# Tuning a nanobody against a PilZ protein

The most distinctive residue at this site is an aspartate on one of the target's strands, which the starting nanobody's CDR3 grips through backbone hydrogen bonds. The target is the type IV pilus assembly protein PilZ from Desulfocurvibacter africanus, or possibly one domain of it. All structures and binding effects here are computed, and only experiments could confirm them.

Target sequence: MDFKLEIPDGDNQRGAFRTRIPGLKAKLQETGVSFDVKDLSATGIALLATVESRLKEGTTVTADLMIAGKPVLIGLKSKIVRRINQDILACQFVELDRRQEARLDKLVLEFQKRMIAQRKAKQQSKSEDKLG

Starting nanobody: EVQLVESGGGLVQPGGSLRLSCAASGSIFGTYYEAWYRQAPGKGRELVAGIKRRRRTNYADSVKGRFTISRDNAKNTLYLQMNSLRPEDTAVYYCAFQIDNFIFGPARTYWGQGTLVTVSS

This is the structural model for those sequences.
């Protein structure tokens, strides 16, 4: 597996292109433009950004994570590592300070918990339907 | 591809010291957690020491005060300094690097092949 930031294999499937983290956007300080967030980790972010954005590999942008229009984590320096297909930019966080790291770790954990809870709720609904 | 190579294991008397090294190939951007684990014969693998985000250390209670985890960023190498070694420290020691913990994607953790440490009179 490549040492660069990797996006899960599901991102290459047609259904995976349309998935995103619900309610999370990344606003780039350099342009003021907001992008949906395909995925997030303690070390990187995948943006849903088409080629029209003119964002190029090797450049560094500064991303503010936004929920419902409110910033939840500001100033994430993000190096664009590669473009996946026509619409995904894989970025690696660089030079994070300790406060940003702590906030990012907590945020990733919160979303992971939400996704687990949503999956369990769907599984319980399916089980009840089968019994009924 | 990431390859982790451990070295520095061997036979040592009780009370002695060893320094384990784990060299990682290539540039490692974004490692989240780097750690040493050990597995004694007939036992499960257990955490010995870890470094989160290249600065925050944690240790198993059994090794606190005797072992020190560190890294050299320029050489991309993780170290475990083991002092005051005891027979119960005898195990195969593995290094592990976790480089991602995506919300939708699987975590990526790489393991070395292990280096044997034997503490015996």
């Amino acid at each position: 597996m490549d040492f660069k930031l990797e996006i899960p294999d599901g991102d290459n499937q047609r259904g995976a292109f349309r998935t995103r983290i619900p309610g999370l956007k990344a606003k780039l300080q350099e342009t003021g433009v907001s992008f949906d967030v395909k995925d997030l980790s303690a070390t990187g972010i995948a943006l849903l950004a088409t080629v029209e954005s003119r964002l190029k590999e090797g450049t560094t942008v500064t991303a503010d994570l936004m929920i419902a229009g409110k910033p939840v984590l500001i100033g994430l320096k993000s190096k664009i590592v590669r473009r996946i297909n026509q619409d995904i930019l894989a970025c690696q966080f660089v030079e994070l300070d300790r406060r940003q790291e702590a906030r990012l770790d907590k945020l990733v954990l919160e979303f992971q918990k939400r996704m687990i809870a949503q999956r369990k709720a769907k599984q319980q609904s399916k089980s009840e339907d089968k019994l009924g | 591809e990431v390859q982790l190579v451990e070295s520095g294991g061997g036979l040592v008397q009780p009370g002695g010291s060893l320094r384990l090294s784990c060299a990682a190939s290539g540039s490692i951007f974004g490692t989240y957690y780097e750690a040493w684990y050990r597995q004694a014969p007939g036992k499960g693998r257990e955490l010995v020491a870890g470094i989160k985000r290249r600065r925050r250390t944690n240790y198993a209670d059994s090794v606190k005060g005797r072992f020190t985890i560190s890294r050299d960023n320029a050489k991309n190498t993780l170290y475990l300094q083991m002092n005051s070694l005891r027979p119960e420290d005898t195990a195969v020691y593995y290094c592990a690097f976790q480089i991602d913990n995506f919300i939708f994607g699987p975590a990526r953790t790489y393991w070395g092949q292990g280096t044997l440490v034997t503490v015996s009179s």

Numbering runs sequentially along each chain, with no antibody scheme. The aspartate is target D39, held by binder I103, F104 and G105. Binder I103 also lies against the target's hydrophobic I21, L40 and F111, while CDR2 arginines form salt bridges with target E101 and D105. Mutations always refer to the binder, and each variant is compared with the baseline, the best design so far.

## R53→K and F104→Y

R53→K with F104→Y is flagged for a predicted loss of affinity. In the baseline, R53 in CDR2 bridges to target D105, hydrogen-bonds to the backbone of A42 and rests against E101. F104 in CDR3 contacts target R20, I21, D39 and M115.

The variant cannot be placed reliably, so its contacts are unknown. Lysine offers fewer hydrogen-bond donors and tyrosine brings a hydroxyl to a partly hydrophobic patch, so either could be responsible.

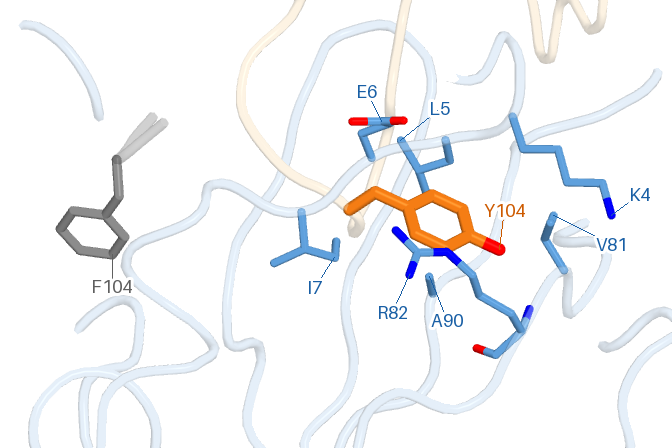
F104→Y, overlaid on the earlier pose near target L5, E6, V81 and R82, with the old side chain gray, the new one orange and target residues blue. Throughout, dashed lines are the polar contacts of just the one model drawn; the description keeps to bonds found in a majority of the models.

## R53→G

Under R53→G, the interface is expected to become weaker. Glycine removes the side chain that reached target A42, E101 and D105, and it makes the loop more flexible. No dependable pose emerges, but leaving this spot empty is a plausible cost.

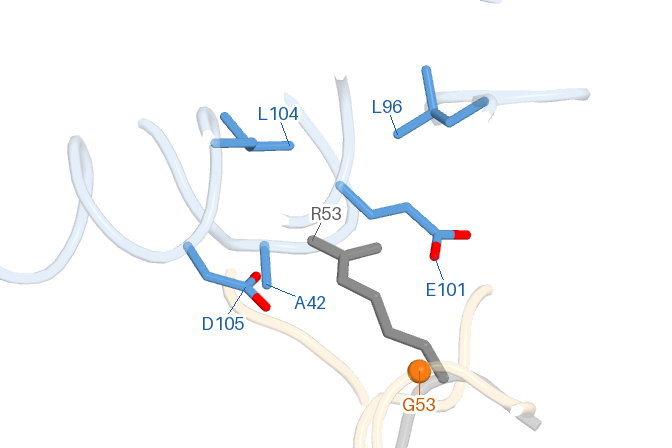
R53→G, overlaid on the earlier pose near target A42, E101 and D105.

## R53→K

For binding the target, R53→K alone is predicted to be inferior to the baseline. Its placement is also uncertain. Lysine keeps the charge that paired with target D105, so positive charge is apparently not enough here, and side-chain shape may matter. This mutation could account for the first variant's loss, leaving the effect of F104→Y unresolved.

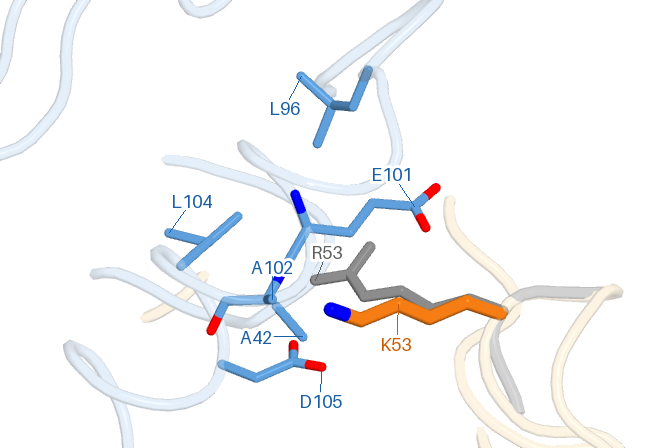
R53→K, overlaid on the earlier pose near target A42, E101 and D105.

## A107→G and R108→K

Carrying A107→G and R108→K, the binder is impaired in predicted binding. Both CDR3 positions are peripheral: A107 has no consistent target contact, and R108 only grazes target E6. The variant has no trustworthy pose, and those sparse contacts don't explain the loss.

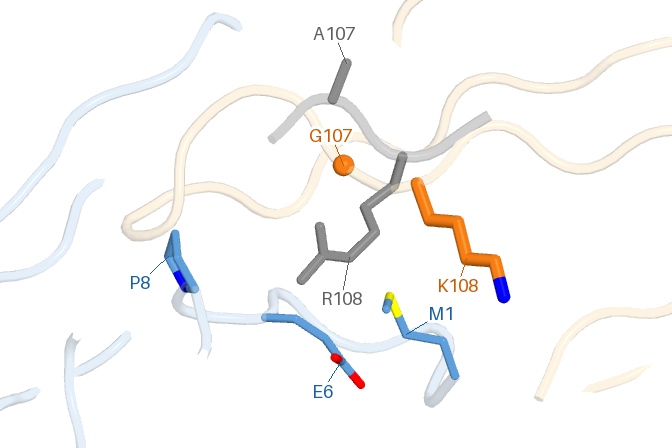
A107→G and R108→K, overlaid on the earlier pose near target M1, E6 and P8.

## Y32→F

The Y32→F variant is predicted to bind less strongly. Y32 in CDR1 lies against target A42 and D105, and phenylalanine removes only its hydroxyl. A polar tip may suit the neighborhood of an aspartate, although no hydrogen bond is seen from it and the variant's pose is too uncertain to check.

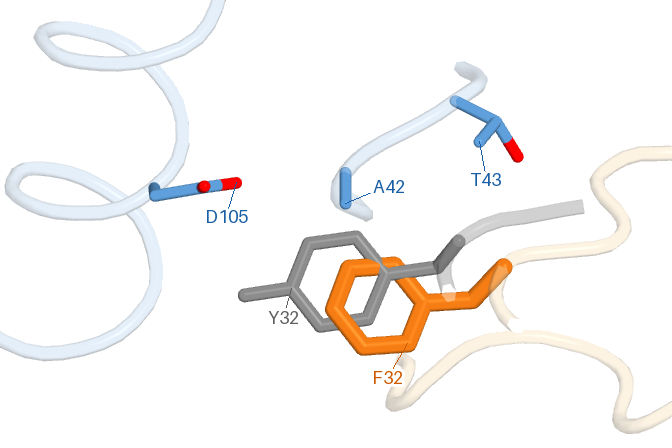
Y32→F beside target A42, T43 and D105.

## T31→I and G105→F

T31→I with G105→F is predicted to benefit binding, and the pair enters the baseline. In CDR1, T31 only brushed target T43, whereas I31 makes a backbone hydrogen bond to target Q92. In CDR3, F105 keeps the backbone bond that glycine made to target D39.

The whole pose shifts. Binder S27 now meets target R82, F29 meets A90, and the backbone of G30 bonds to Q92, while binder Y32 and R53 lose their hold on target A42. The gain may come from seating CDR1 against the target's strands, but neither mutation can take the credit alone.

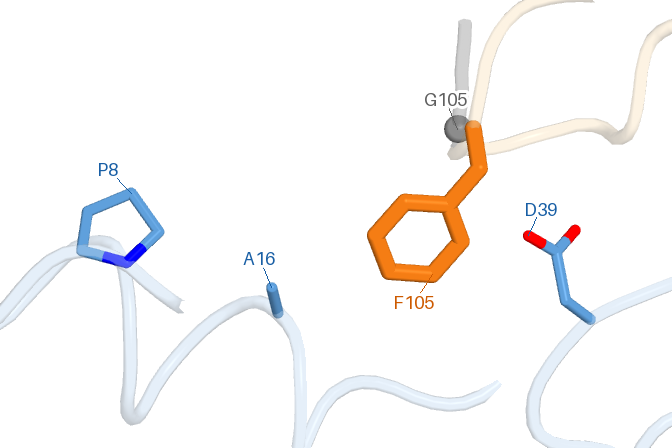
G105→F with target P8, A16 and D39.

## A107→G

A107→G alone is flagged for a predicted affinity gain and is carried forward. Neither alanine nor glycine makes a lasting target contact, so contacts offer no explanation. Glycine might let CDR3 bend more comfortably. Its earlier loss came with R108→K and on a different baseline, and either difference could matter.

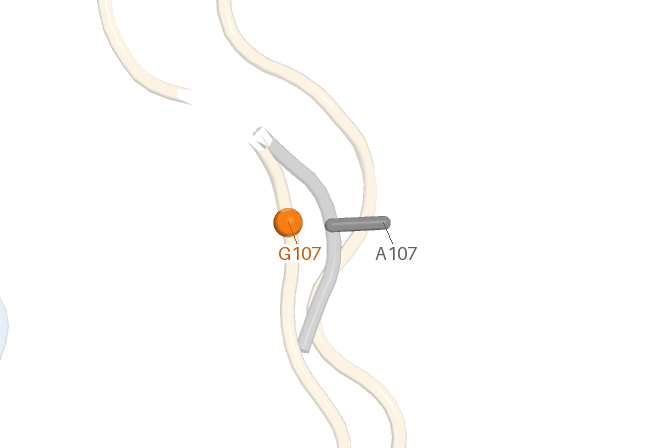
A107→G, with no target residue close enough to draw.

## R54→F

Under R54→F, the modelled interface becomes stronger, and the mutation stays. This CDR2 position leans on target Q92 both before and after. The arginine had no salt bridge to give up, and a flat ring may cover the glutamine better, without the cost of partly burying a charge.

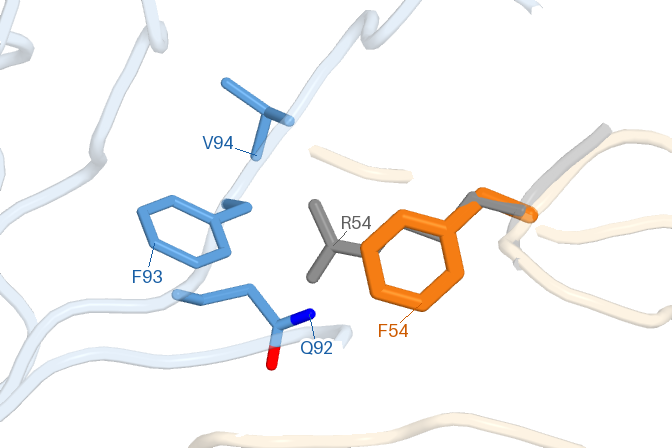
R54→F beside target Q92, F93 and V94.

## R53→K and R108→F

In predicted binding, R53→K with R108→F leaves the binder far inferior to the baseline. R53 now forms salt bridges with target E101 and D105, but K53 loses them and lies against T43 and Q92 instead. Its neighbor F54 leaves target Q92 for F93, L96 and E101. F108 gives up arginine's faint contact with target D2.

The rearranged CDR2 is the likelier culprit, given lysine's earlier result, though R108→F may contribute.

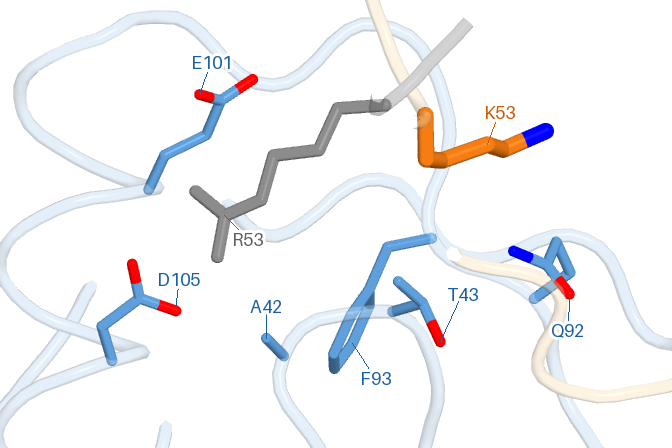
R53→K among target T43, Q92, E101 and D105.

## R56→K and F102→M

Carrying R56→K and F102→M, the binder is expected to be severely impaired. R56 in CDR2 pairs with target E101 while sitting near the like-charged R98. F102 in CDR3 covers target D39, L40, S41 and G44.

No reliable pose is found. Methionine is hydrophobic but lacks a rigid, flat face, and lysine changes the salt bridge's geometry, so both are suspects.

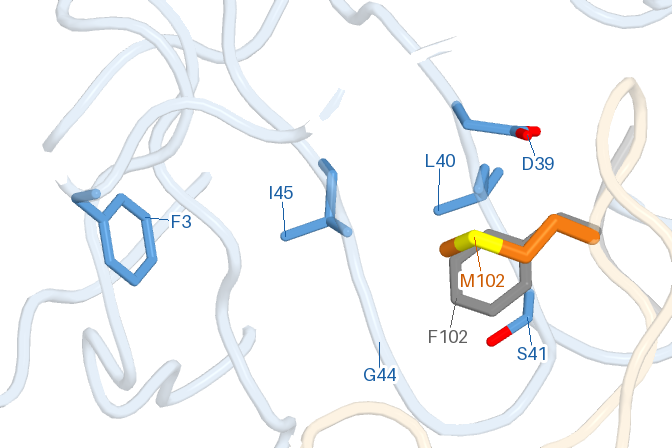
F102→M near target D39, L40, S41 and G44.

## R53→L and D100→N

The variant with R53→L and D100→N is predicted to bind more strongly, and it becomes the baseline. L53 still rests against target E101, but the salt bridges to E101 and D105 are gone. N100 in CDR3 skims target S41, A42 and T43 just as aspartate did, and binder I103 loses contact with target Q112.

The salt bridges at 53 are therefore dispensable in this setting. Leucine may supply the bulk that glycine lacked, without a charge to accommodate as with lysine. Removing the acid at 100 also preserves net charge, and the two contributions can't be separated.

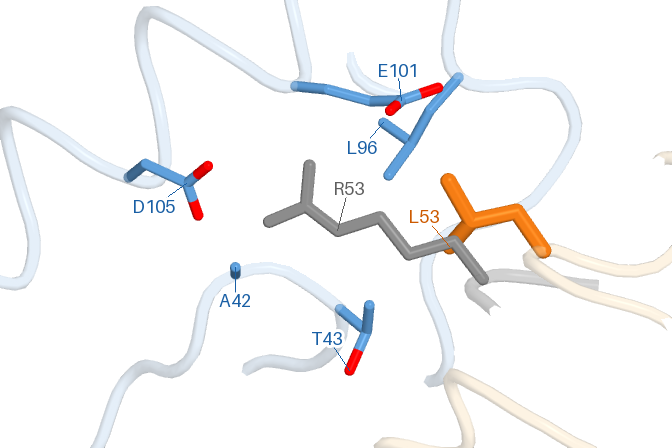
R53→L near target L96, E101 and D105.

## I103→R and F105→M

I103→R with F105→M is predicted to be highly detrimental to binding. I103 nestles among target I21, L40, V108 and F111, with its backbone bonded to D39 and L40. F105 by now lies against target L5 and E6.

The variant can't be positioned with confidence. Putting a charge into that hydrophobic pocket is the obvious chemical objection, but losing the ring at 105 could also hurt.

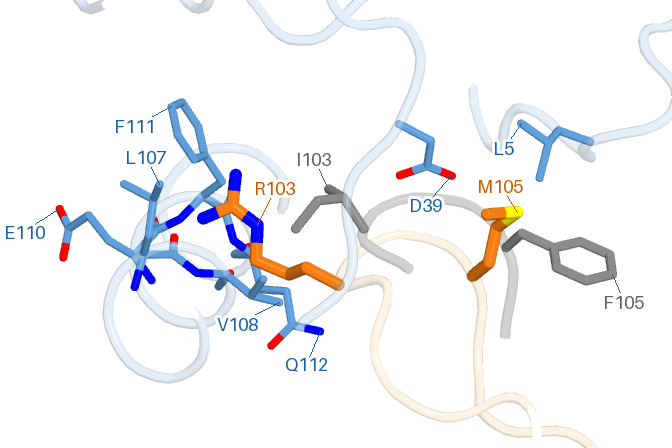
I103→R and F105→M, overlaid on the earlier pose near target L5, D39, V108 and F111.

## S27→F and F29→L

S27→F with F29→L is flagged for a large predicted affinity loss. In CDR1, serine touched only target R82, while F27 also reaches L5, V81 and A90. L29 keeps target A90 and C91 but loses V81.

The pose shifts, and target Q92 loses its hydrogen bonds to binder G30 and I31 and its contact with F54. The added hydrophobic contact apparently fails to make up for that disruption.

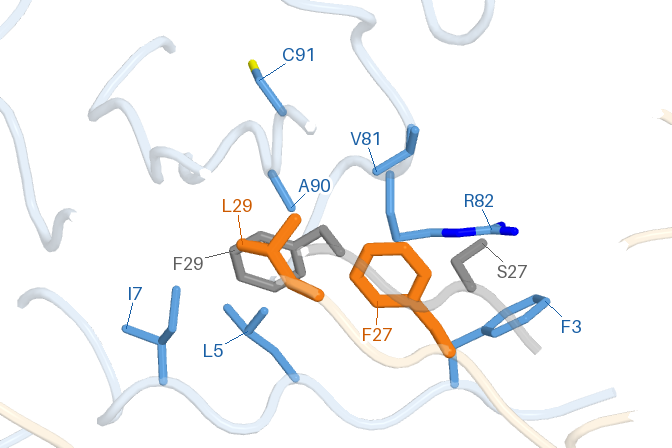
S27→F and F29→L near target L5, V81, R82, A90 and C91.

## F102→G and F104→Y

Under F102→G and F104→Y, the interface is expected to become much weaker. Glycine strips away the ring covering target D39, L40, S41 and G44, and tyrosine adds a hydroxyl to the ring that meets target R20 and M115. No credible pose results. The missing ring is the more drastic change, but tyrosine's share remains unknown.

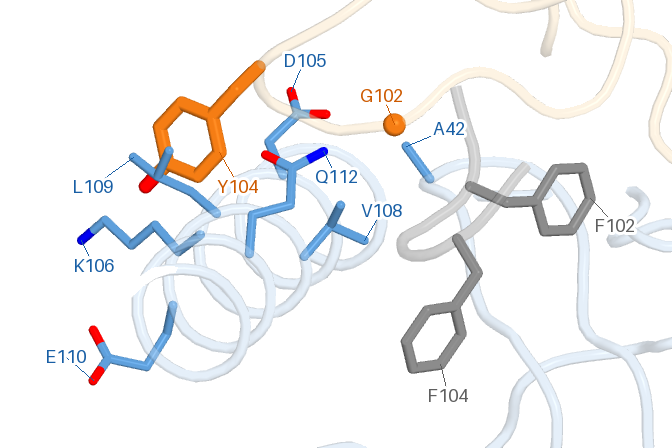
F102→G and F104→Y, overlaid on the earlier pose near target A42, D105, V108 and Q112.

## F102→I

For binding the target, F102→I is predicted to be far inferior to the baseline, and its pose is unreliable. Here position 102 changes alone, and hydrophobicity is evidently insufficient. A flat ring probably fits over target S41 and G44 better than a branched side chain, which is also consistent with the methionine and glycine variants.

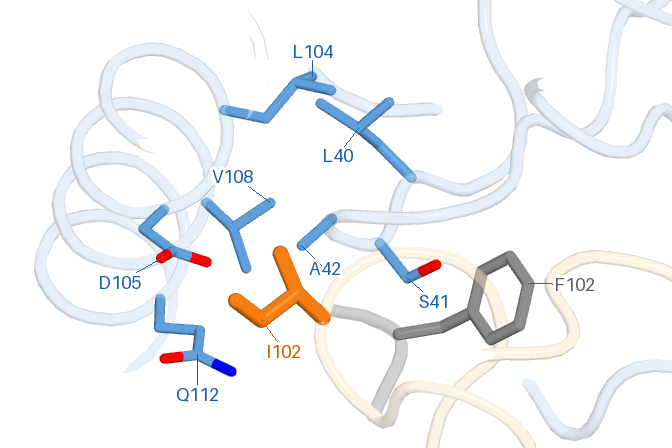
F102→I, overlaid on the earlier pose near target L40, S41 and A42.

## I31→A

Carrying I31→A, the binder is greatly impaired in predicted binding. A31 keeps the backbone hydrogen bond to target Q92, while binder F29 loses target C91 and F54 gains V94. Such small changes hardly explain the size of the loss. Isoleucine's bulk may help hold CDR1 in shape, as might have happened when it replaced threonine.

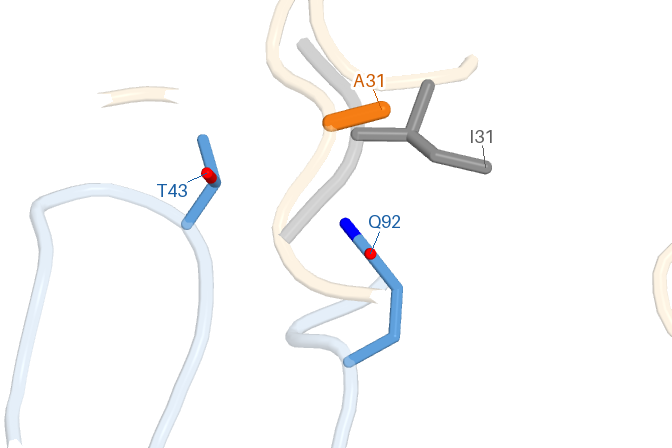
I31→A beside target T43 and Q92.

## N100→D and I103→L

The variant with N100→D and I103→L is predicted to bind far less strongly. It restores an acid at the edge of target S41, A42 and T43, and moves the branch point of the side chain seated among target I21, L40, V108 and F111. With no dependable pose, the pocket's preference for a particular shape can't be separated from the effect of the charge.

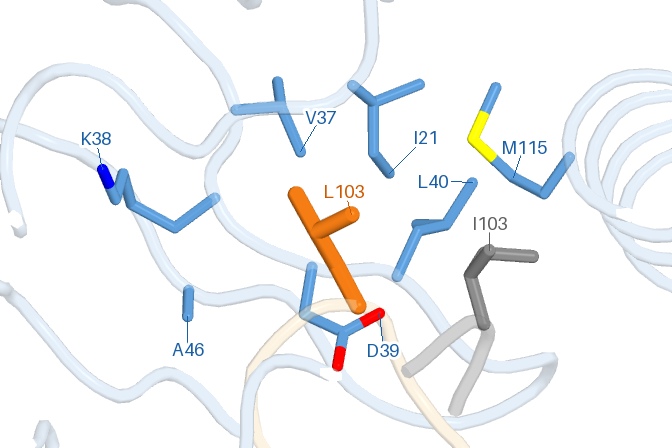
I103→L, overlaid on the earlier pose near target I21, D39, L40 and M115.

## S27→R and Y32→R

S27→R with Y32→R is predicted to be detrimental to binding. R27 keeps serine's contact with target R82 but puts two positive charges together. R32 only grazes target T43, where tyrosine sat firmly.

CDR2 changes too: F54 moves from target Q92 to V94, E95 and L96, L53 loses target E101, and R55 loses its hydrogen bond to the backbone of target L96. Charge repulsion and the lost ring are both plausible causes.

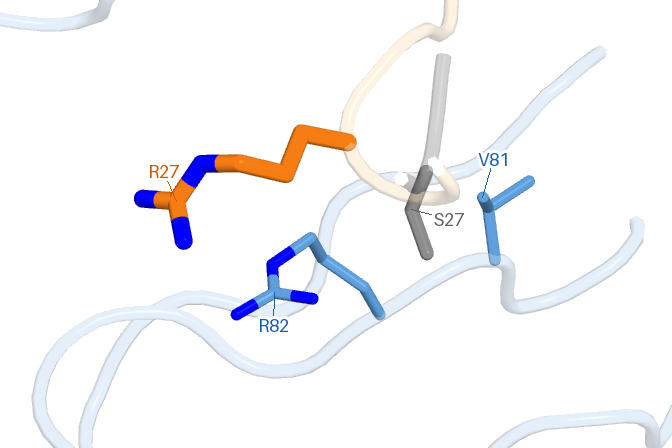
S27→R beside target V81 and R82.

## What the target wants from a binder

The best design carries T31→I, R53→L, R54→F, D100→N, G105→F and A107→G. It is predicted to bind far better than the start, with a confidently modelled interface.

Final nanobody: EVQLVESGGGLVQPGGSLRLSCAASGSIFGIYYEAWYRQAPGKGRELVAGIKLFRRTNYADSVKGRFTISRDNAKNTLYLQMNSLRPEDTAVYYCAFQINNFIFFPGRTYWGQGTLVTVSS

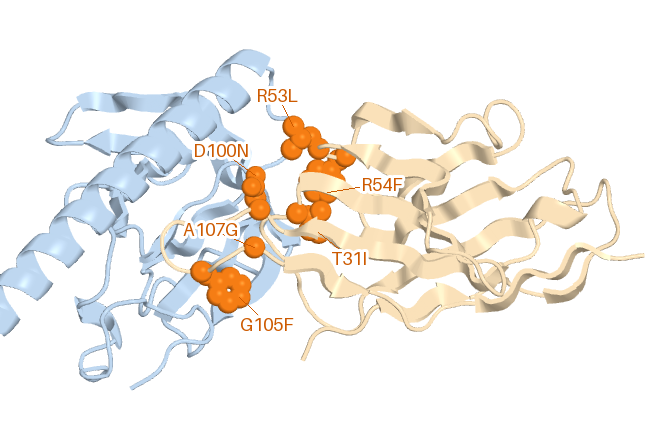
The final complex, with the target pale blue, the binder pale orange and the side chains that differ from the start as orange spheres.

The predictions favor a CDR3 whose backbone at 103 to 105 bonds to target D39, with hydrophobic side chains around it. Binder 102 appears to need a flat aromatic ring. Isoleucine at 103 fills the pocket of target I21, L40, V108 and F111, flanked by phenylalanines at 104 and 105, although these three were only mutated in pairs with other changes. Neutral N100 and flexible G107 accompany them.

A second anchor is target Q92, held by the backbone of binder G30 and I31 and by the ring of F54. The favored CDR1 has a small residue at 27, phenylalanine at 29, a bulky isoleucine at 31 and tyrosine at 32. In CDR2, leucine can occupy 53 while R55 and R56 supply the salt bridges to target E101.

The predictions disfavor lysine or glycine at 53, alanine at 31 and loss of the ring at 102. Paired mutations also argue against a charge in the pocket at 103, an arginine facing target R82, and added bulk that comes at the expense of the contacts with target Q92.